Shaping a minibinder against a Marinomonas histidine triad protein

We start with a 94-residue minibinder that lays its second and third helices across a surface made mostly of loops on its target, a histidine triad superfamily protein from Marinomonas. Every structure and binding effect here is computed, not measured.

The target: MFELNPALDRDSVLVGHFSLCQLRIINDAQFPWFVLVPQRNNITEIYQLVEEDRQQLMTESCLLAETLHDAFSATKLNIAALGNQVPQLHVHHIVRYKTDPCWPGPIWGGFDAIPYEKENLAGILQKVQSLLSDDLTLPSDEAELYY

The starting design: GRRRRFADFDPDDPEAREVLRRFSDVSDNIEKFLNFGGRFLDNFEITQVGLRIIREIKEGDEEEVAEVLEMLFEVLDENDIDPDVVIAVLRRLQ

Computed backbone of the complex, before any changes:
Amino acid sequence: MFELNPALDRDSVLVGHFSLCQLRIINDAQFPWFVLVPQRNNITEIYQLVEEDRQQLMTESCLLAETLHDAFSATKLNIAALGNQVPQLHVHHIVRYKTDPCWPGPIWGGFDAIPYEKENLAGILQKVQSLLSDDLTLPSDEAELYY
Amino acid sequence: GRRRRFADFDPDDPEAREVLRRFSDVSDNIEKFLNFGGRFLDNFEITQVGLRIIREIKEGDEEEVAEVLEMLFEVLDENDIDPDVVIAVLRRLQ
């Protein structure tokens, strides 16, 4: 059984499931900030995935990135796996604008998170879920959607 | 008529002053601005610039406030959004 790290579970909301990864949105209303979490236990680095999963991760990352770029009119995407605080492998996908408060630096460590208001989060989830409807399996109950 | 803000930004223009006043009125509640204002504007870029304005007002840096306010008007023009929409949203947050 795949086990999500408690900090990721606490700080993000499930958007849906690709074939390999969970797609989650980071609960910080300041940035359109998503993570892909490959559903494999005991993986902290990309090289630890078997070859087929590494290929699948790249496929899912590229699909997500293109979708986010178009959906949010991105200036840039920042895509990175860090893991210094939460070692479980998760790949950030962050929409960046020249006007955002951290530009041109990374967003990590810039500001404390400001949680989404419930209706705003629901709107963003519905937008992304709709655009990825052919590729995501959506959460099956309310607890998963708003957790 | 709609005025072109990019080429001739004037921070003393009555419309610019009204926008700034409305941001000042909500500046003590960044969370309220970000969540409710973001919902009405449905534009992360505009919301993020507004957040920068609020933060600079709190820091008391008048030159930076004017600079970021100019950035807001440029972004509004690029997105074909009337500053009166921003004013209306901010009034509702008060």
């Amino acid at each position: 059984m795949f086990e999500l790290n408690p900090a990721l579970d606490r700080d993000s909301v499930l958007v849906g499931h690709f074939s390999l990864c969970q797609l989650r949105i980071i609960n910080d209303a300041q940035f359109p900030w998503f993570v892909l979490v490959p559903q494999r236990n005991n993986i902290t680095e990309i090289y630890q995935l078997v070859e087929e999963d590494r290929q699948q991760l790249m496929t899912e990352s590229c699909l997500l990135a293109e979708t986010l770029h178009d959906a949010f009119s991105a200036t840039k995407l920042n895509i990175a796996a860090l893991g210094n605080q939460v070692p479980q492998l998760h790949v950030h996908h962050i929409v960046r604008y020249k006007t955002d408060p951290c530009w041109p630096g990374p967003i990590w460590g810039g500001f404390d998170a400001i949680p989404y208001e419930k209706e705003n989060l629901a709107g963003i989830l519905q937008k992304v879920q709709s655009l990825l409807s052919d590729d995501l399996t959506l959460p099956s109950d309310e607890a998963e959607l708003y957790y | 008529g709609r005025r072109r803000r990019f080429a001739d930004f004037d921070p003393d223009d009555p419309e610019a002053r009204e926008v700034l006043r409305r941001f000042s009125d909500v500046s003590d509640n960044i969370e309220k601005f970000l969540n409710f204002g973001g919902r009405f504007l449905d534009n992360f870029e505009i919301t993020q610039v507004g957040l920068r304005i609020i933060r600079e007002i709190k820091e008391g840096d008048e030159e930076e406030v004017a600079e970021v306010l100019e950035m807001l008007f440029e972004v509004l023009d690029e997105n074909d959004i009337d500053p009166d929409v921003v004013i209306a949203v901010l009034r509702r947050l008060q």

From the binder's third helix, Phe44 reaches into a hydrophobic pocket, while its neighbours meet target Gln30 and the loop from Tyr97 to Pro101. The second helix follows the target from Ile114 to Asn120. Each step alters the best design so far, which I call the parent sequence.

We begin with E45D. Binder Glu45, on the third helix, rests against target Tyr97 and Thr99 and hydrogen bonds to the latter. One would expect this variant, compared with the parent sequence, to bind far more weakly. It finds no reliable placement, and we drop it. Aspartate keeps the charge but is one carbon shorter, so reach may matter here.

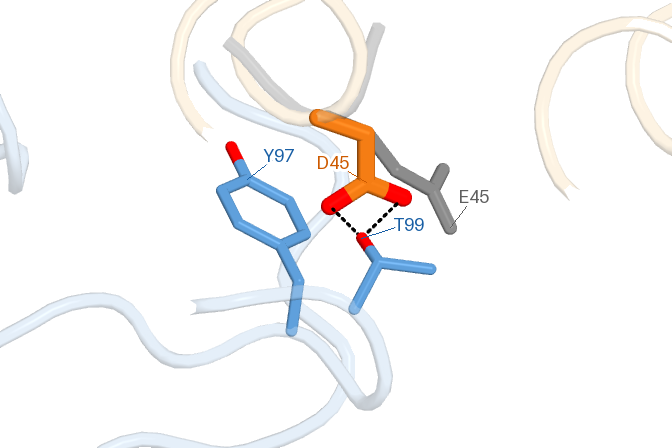
E45D beside target Tyr97 and Thr99, with the old side chain gray, the new one orange and target residues blue. The close-ups each come from a single predicted structure, whose polar contacts are dashed; only those that persist from model to model count as bonds in the text.

Q48G removes a third-helix side chain that hydrogen bonds to the backbone of target Gln30 and touches Tyr97, Asp100 and Pro101. The binder's predicted hold is about unchanged, and the parent sequence stays. Glycine only grazes the loop, but binder Glu45 and Val49 gain backbone hydrogen bonds with target Thr99, perhaps offsetting the loss.

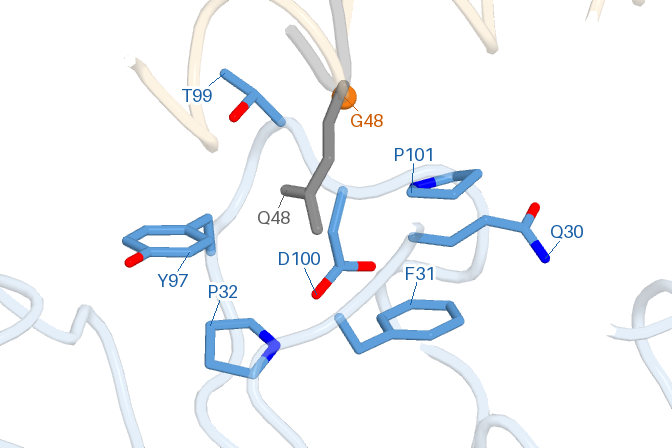
Q48G with target Gln30, Tyr97, Thr99, Asp100 and Pro101.

F44L+R55Q alters two third-helix residues. Binder Phe44 sits among target Phe31, Pro32, Phe72, Tyr97 and Ile124, while binder Arg55 hydrogen bonds to target Gln30 and leans on Phe111. Benchmarked against the parent sequence, the variant ranks far lower for predicted binding. No convincing complex emerges. Both side chains shrink, and either could be responsible.

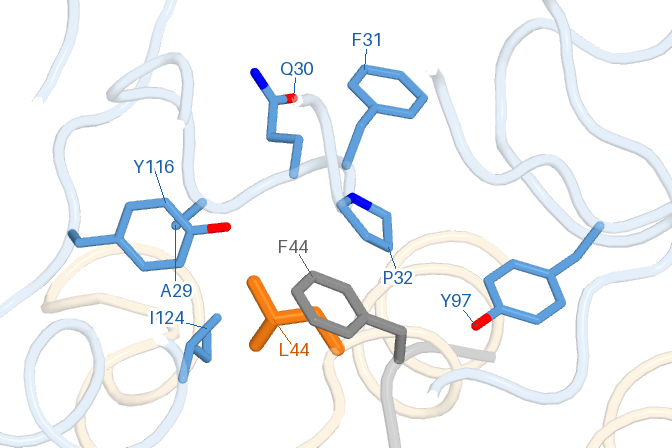
F44L laid onto the earlier design's pose, near target Phe31, Pro32, Tyr97 and Ile124.

Next is L34A+Q48A. Binder Leu34, on the second helix, touches target Ala29, Gln30 and Ile114, and binder Gln48 spans target Gln30 and the Tyr97 loop. We would expect this variant to bind far more tightly, and it becomes the parent sequence. The alanines keep only target Ile114 and Asp100, respectively. Less bulk may let the helices settle more comfortably, but the contacts alone don't explain the gain, and neither substitution can claim it separately.

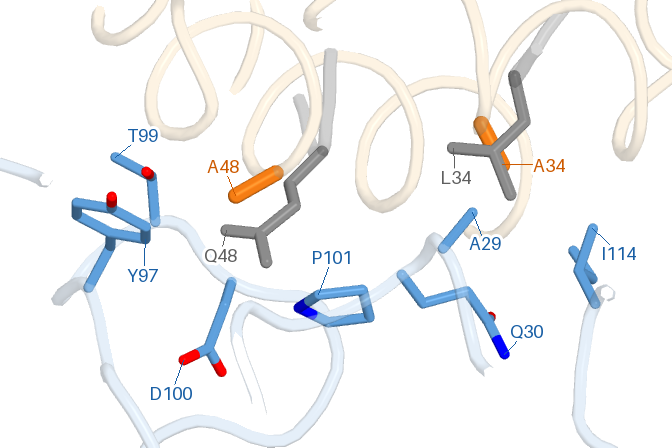
L34A+Q48A with target Ala29, Gln30, Asp100 and Ile114.

N35Q+G38H works on the second helix. Binder Asn35 hydrogen bonds to target Asn120 and the backbone of Pro115 and Glu117, while binder Gly38 just brushes target Asn120. With this pair the modelled hold tightens, and both substitutions go forward. Glutamine preserves those bonds, and histidine lies against target Asn120 and bonds to the backbone of Ala29. That new bridge plausibly helps, though the step doesn't isolate it.

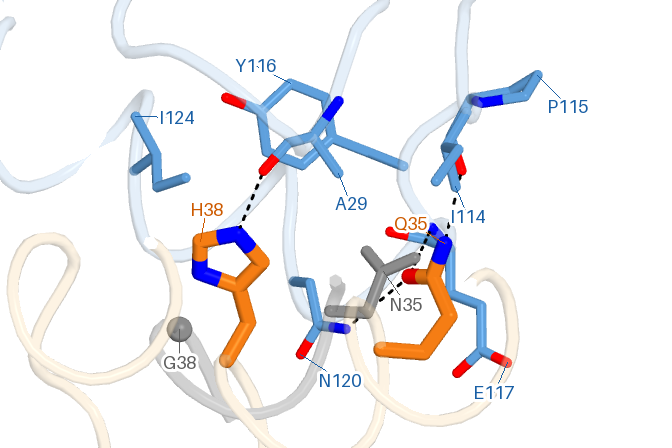
N35Q+G38H with target Ala29, Pro115, Glu117 and Asn120.

F44D replaces the binder's ring in the pocket, where its contacts now include target Ala29, Gln30 and Tyr116. Against the parent sequence, the variant ranks far lower for predicted binding. It has no dependable docked arrangement, probably because burying a small, charged carboxylate among hydrophobic side chains is costly.

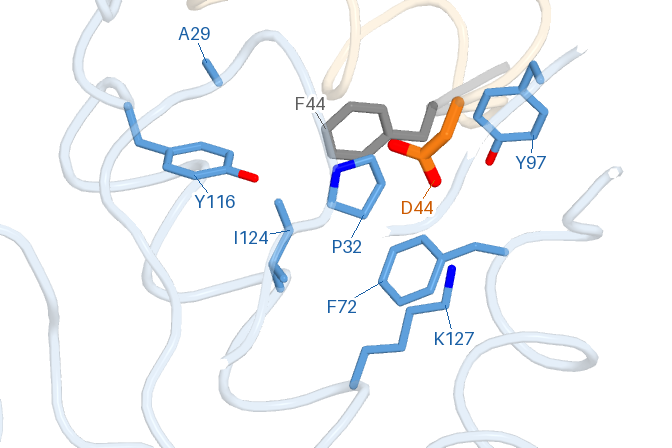
F44D among target Pro32, Phe72, Tyr97, Tyr116 and Ile124.

In I30V+E45L, binder Ile30 on the second helix scarcely reaches target Ile114, and binder Glu45 lies against target Tyr97. One would expect much weaker binding from this variant, so we leave it. Valine and leucine keep those same contacts, which leaves the drop unexplained, although losing the glutamate's charge is one possibility.

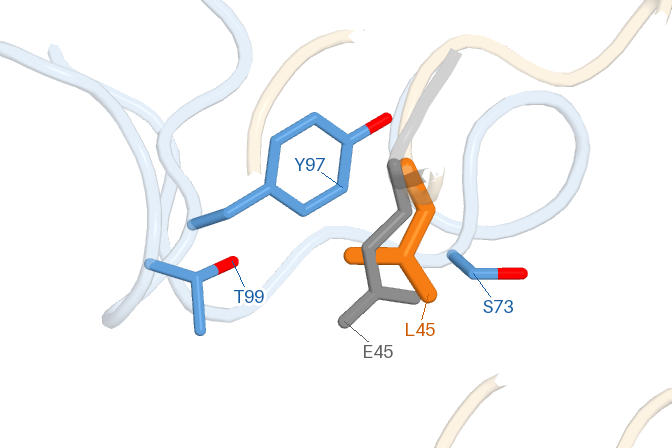
E45L with target Ser73, Tyr97 and Thr99.

R52M+R55Q exchanges two arginines on the binder's third helix. The first runs along target Thr99 to Pro101, bonding to the backbone of Asp100; the second bonds to target Gln30 and touches Pro101 and Phe111. The computed hold loosens sharply. The binder can't be placed with confidence, perhaps because the pair removes two positive charges and several hydrogen bond donors.

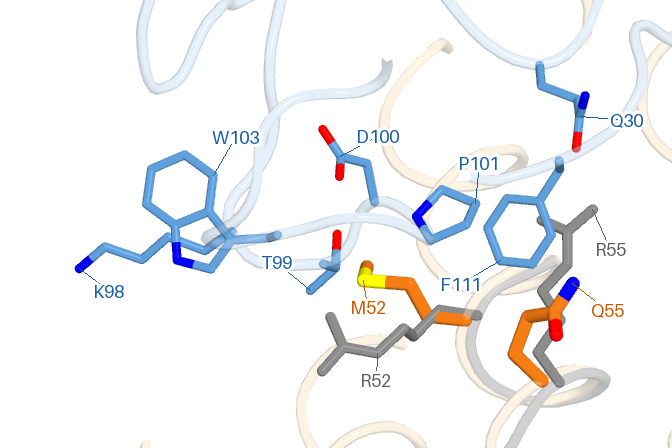
R52M+R55Q laid onto the earlier design's pose, near target Gln30, Asp100, Pro101 and Phe111.

R52S+M71L changes that same loop-hugging Arg52 along with binder Met71, which touches target Thr99 from the fourth helix. Benchmarked against the parent sequence, this variant ranks lower for predicted binding. Leucine still meets target Thr99, and serine bonds to the backbone of Thr99 and Asp100 but loses the arginine's broad contact. That suggests hydrogen bonding is only part of what arginine offers.

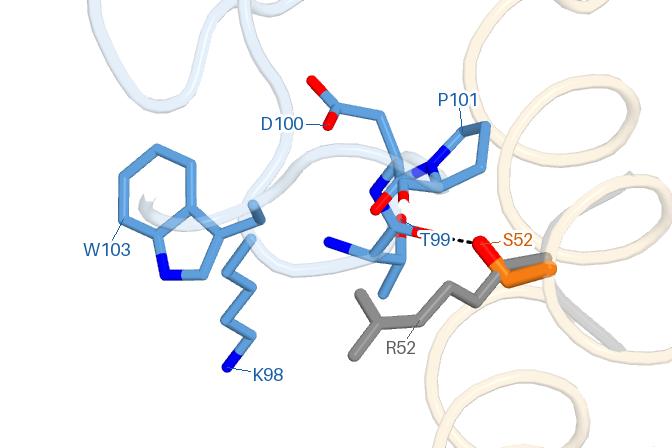
R52S with target Thr99, Asp100, Pro101 and Trp103.

Now take H38Q+R55Y. Binder His38 bridges target Ala29 and Asn120, and binder Arg55 meets target Gln30, Pro101 and Phe111. We would expect the variant to bind far more weakly than the parent sequence. Tyrosine reproduces the arginine's contacts without its charge, while glutamine loses the bond to target Ala29 and only skims Glu119 and Asn120. Either loss could matter.

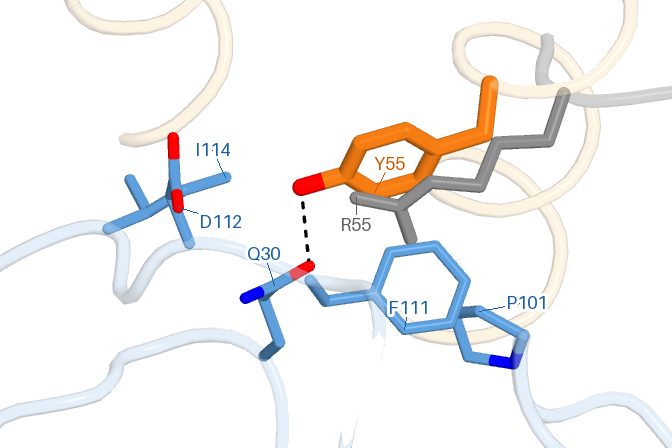
R55Y with target Gln30, Pro101 and Phe111.

H38I+L51M replaces the bridging histidine and binder Leu51, which rests on target Gln30 from the third helix. The predicted hold loosens, and neither substitution is kept. Methionine still touches target Gln30. Isoleucine contacts target Ala29, Tyr116 and Asn120, but its side chain cannot hydrogen bond, which again suggests that the histidine's bond is useful.

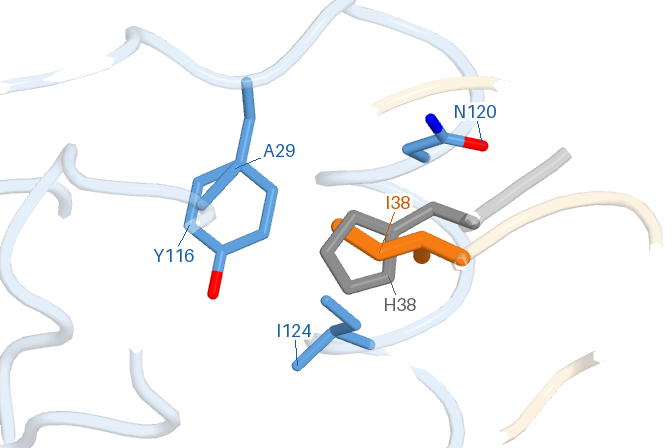
H38I with target Ala29, Tyr116, Asn120 and Ile124.

V49A trims a third-helix valine that sits against target Thr99. The variant ranks higher for predicted binding and becomes the parent sequence. Alanine keeps that contact, and binder Met71 now reaches target Lys98 as well. A smaller side chain may let the loop fit closer, and alanine also suits a helix better than branched valine does.

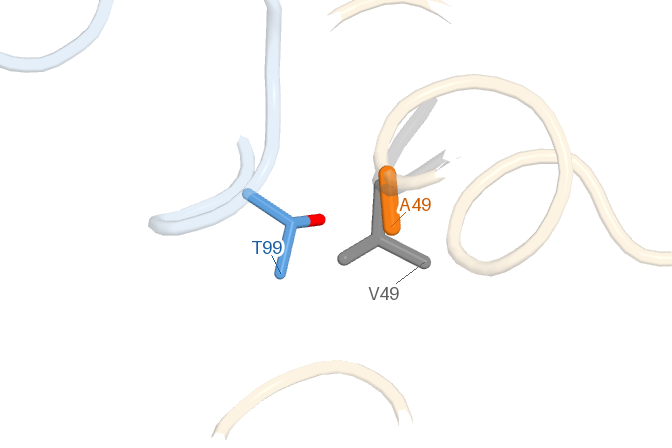
V49A beside target Thr99.

F44L now comes alone, with the binder's ring touching target Ala29 through Pro32, Phe72, Tyr97, Tyr116 and Ile124. One would expect this variant to bind far more weakly than the parent sequence. Leucine retains only target Pro32, Phe72 and Tyr97. Being hydrophobic is apparently not enough when the side chain fills so little of the pocket.

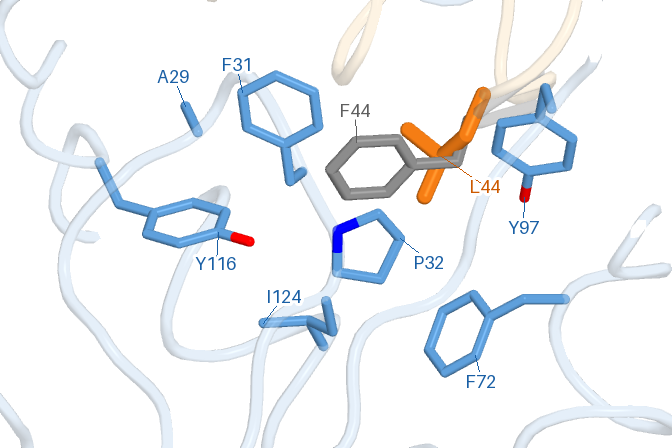
F44L among target Phe31, Pro32, Phe72, Tyr97 and Tyr116.

E31A+E59A removes two binder glutamates: Glu31, on the second helix, touches target Ile114, and Glu59, on the third, has no lasting partner on the target. The modelled hold is essentially unchanged, so the parent sequence stands. Alanine at position 31 still meets target Ile114, and neither charge seems important.

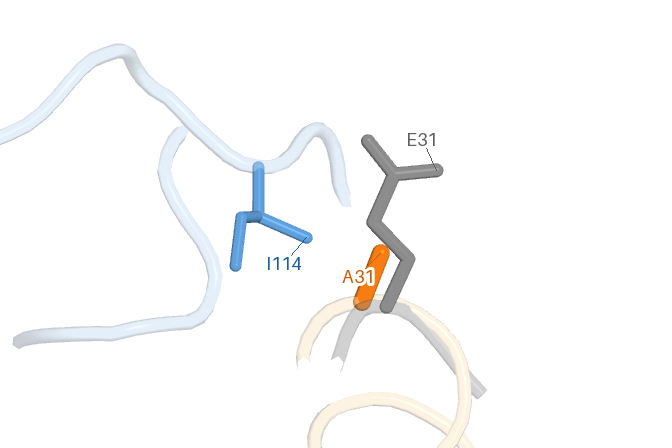
E31A beside target Ile114.

In A48N+R52D, binder Ala48 starts against target Asp100, and binder Arg52 bonds to the backbone of target Asp100 and Trp103. Set against the parent sequence, the variant ranks far lower for predicted binding. Its position on the target is uncertain. The new aspartate may repel target Asp100, and asparagine may fit poorly beside it, but we can't separate the two.

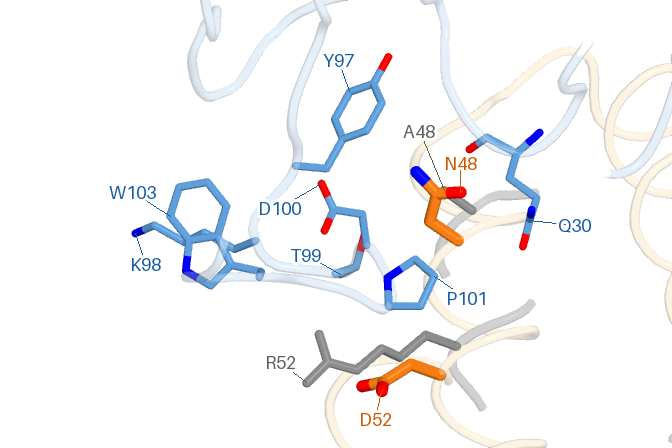
A48N+R52D with target Thr99, Asp100, Pro101 and Trp103.

F44M swaps the binder's pocket-filling ring for a flexible, sulfur-containing chain. With it, the predicted hold loosens greatly. Methionine reaches target Phe31, Pro32, Phe72 and Tyr97 but misses Ala29, Gln30, Tyr116 and Ile124. As with leucine, the likely shortfall is the broad, flat surface of the ring.

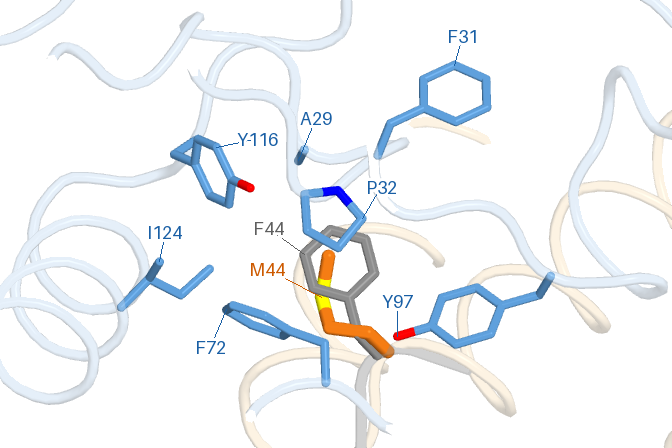
F44M among target Phe31, Pro32, Phe72, Tyr97 and Ile124.

E45R+L51A changes binder Glu45, which touches target Tyr97 and bonds through its own backbone to Thr99, and binder Leu51, which covers target Gln30. We would expect far weaker binding, and the parent sequence remains. No trustworthy bound structure results, so the cause could be the reversed charge, the shortened leucine, or both.

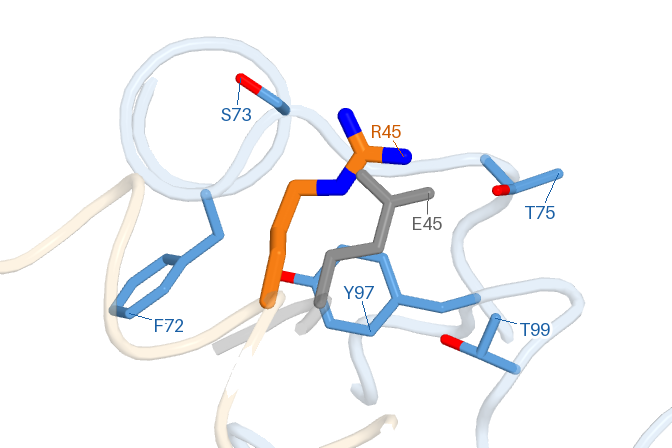
E45R with target Phe72, Ser73, Thr75, Tyr97 and Thr99.

The best design overall carries L34A+N35Q+G38H+Q48A+V49A. It is predicted to bind far better than the start, with a confidently modelled interface.

Its sequence: GRRRRFADFDPDDPEAREVLRRFSDVSDNIEKFAQFGHRFLDNFEITAAGLRIIREIKEGDEEEVAEVLEMLFEVLDENDIDPDVVIAVLRRLQ

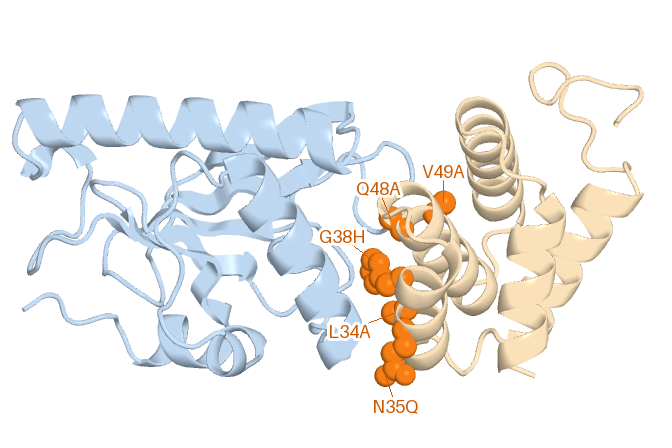
The final complex, with the target pale blue, the binder pale orange and side chains that differ from the start as orange spheres.

So what does this target want? Above all, the predictions favor phenylalanine at binder position 44, filling the pocket around target Pro32, Phe72 and Tyr97. Beside it they favor glutamate at binder position 45, where even aspartate fares badly, and alanine at 49, facing target Thr99. They also favor alanines at binder positions 34 and 48 together, and glutamine at 35 together with a histidine at 38 that can bond to the target backbone.

On the evidence of paired substitutions only, the predictions favor keeping binder Arg52 along the target's Asp100 loop and binder Arg55 by target Gln30 and Phe111. They argue against stripping out those arginines, placing an acid opposite target Asp100, or putting a charged or smaller, nonaromatic side chain in the pocket.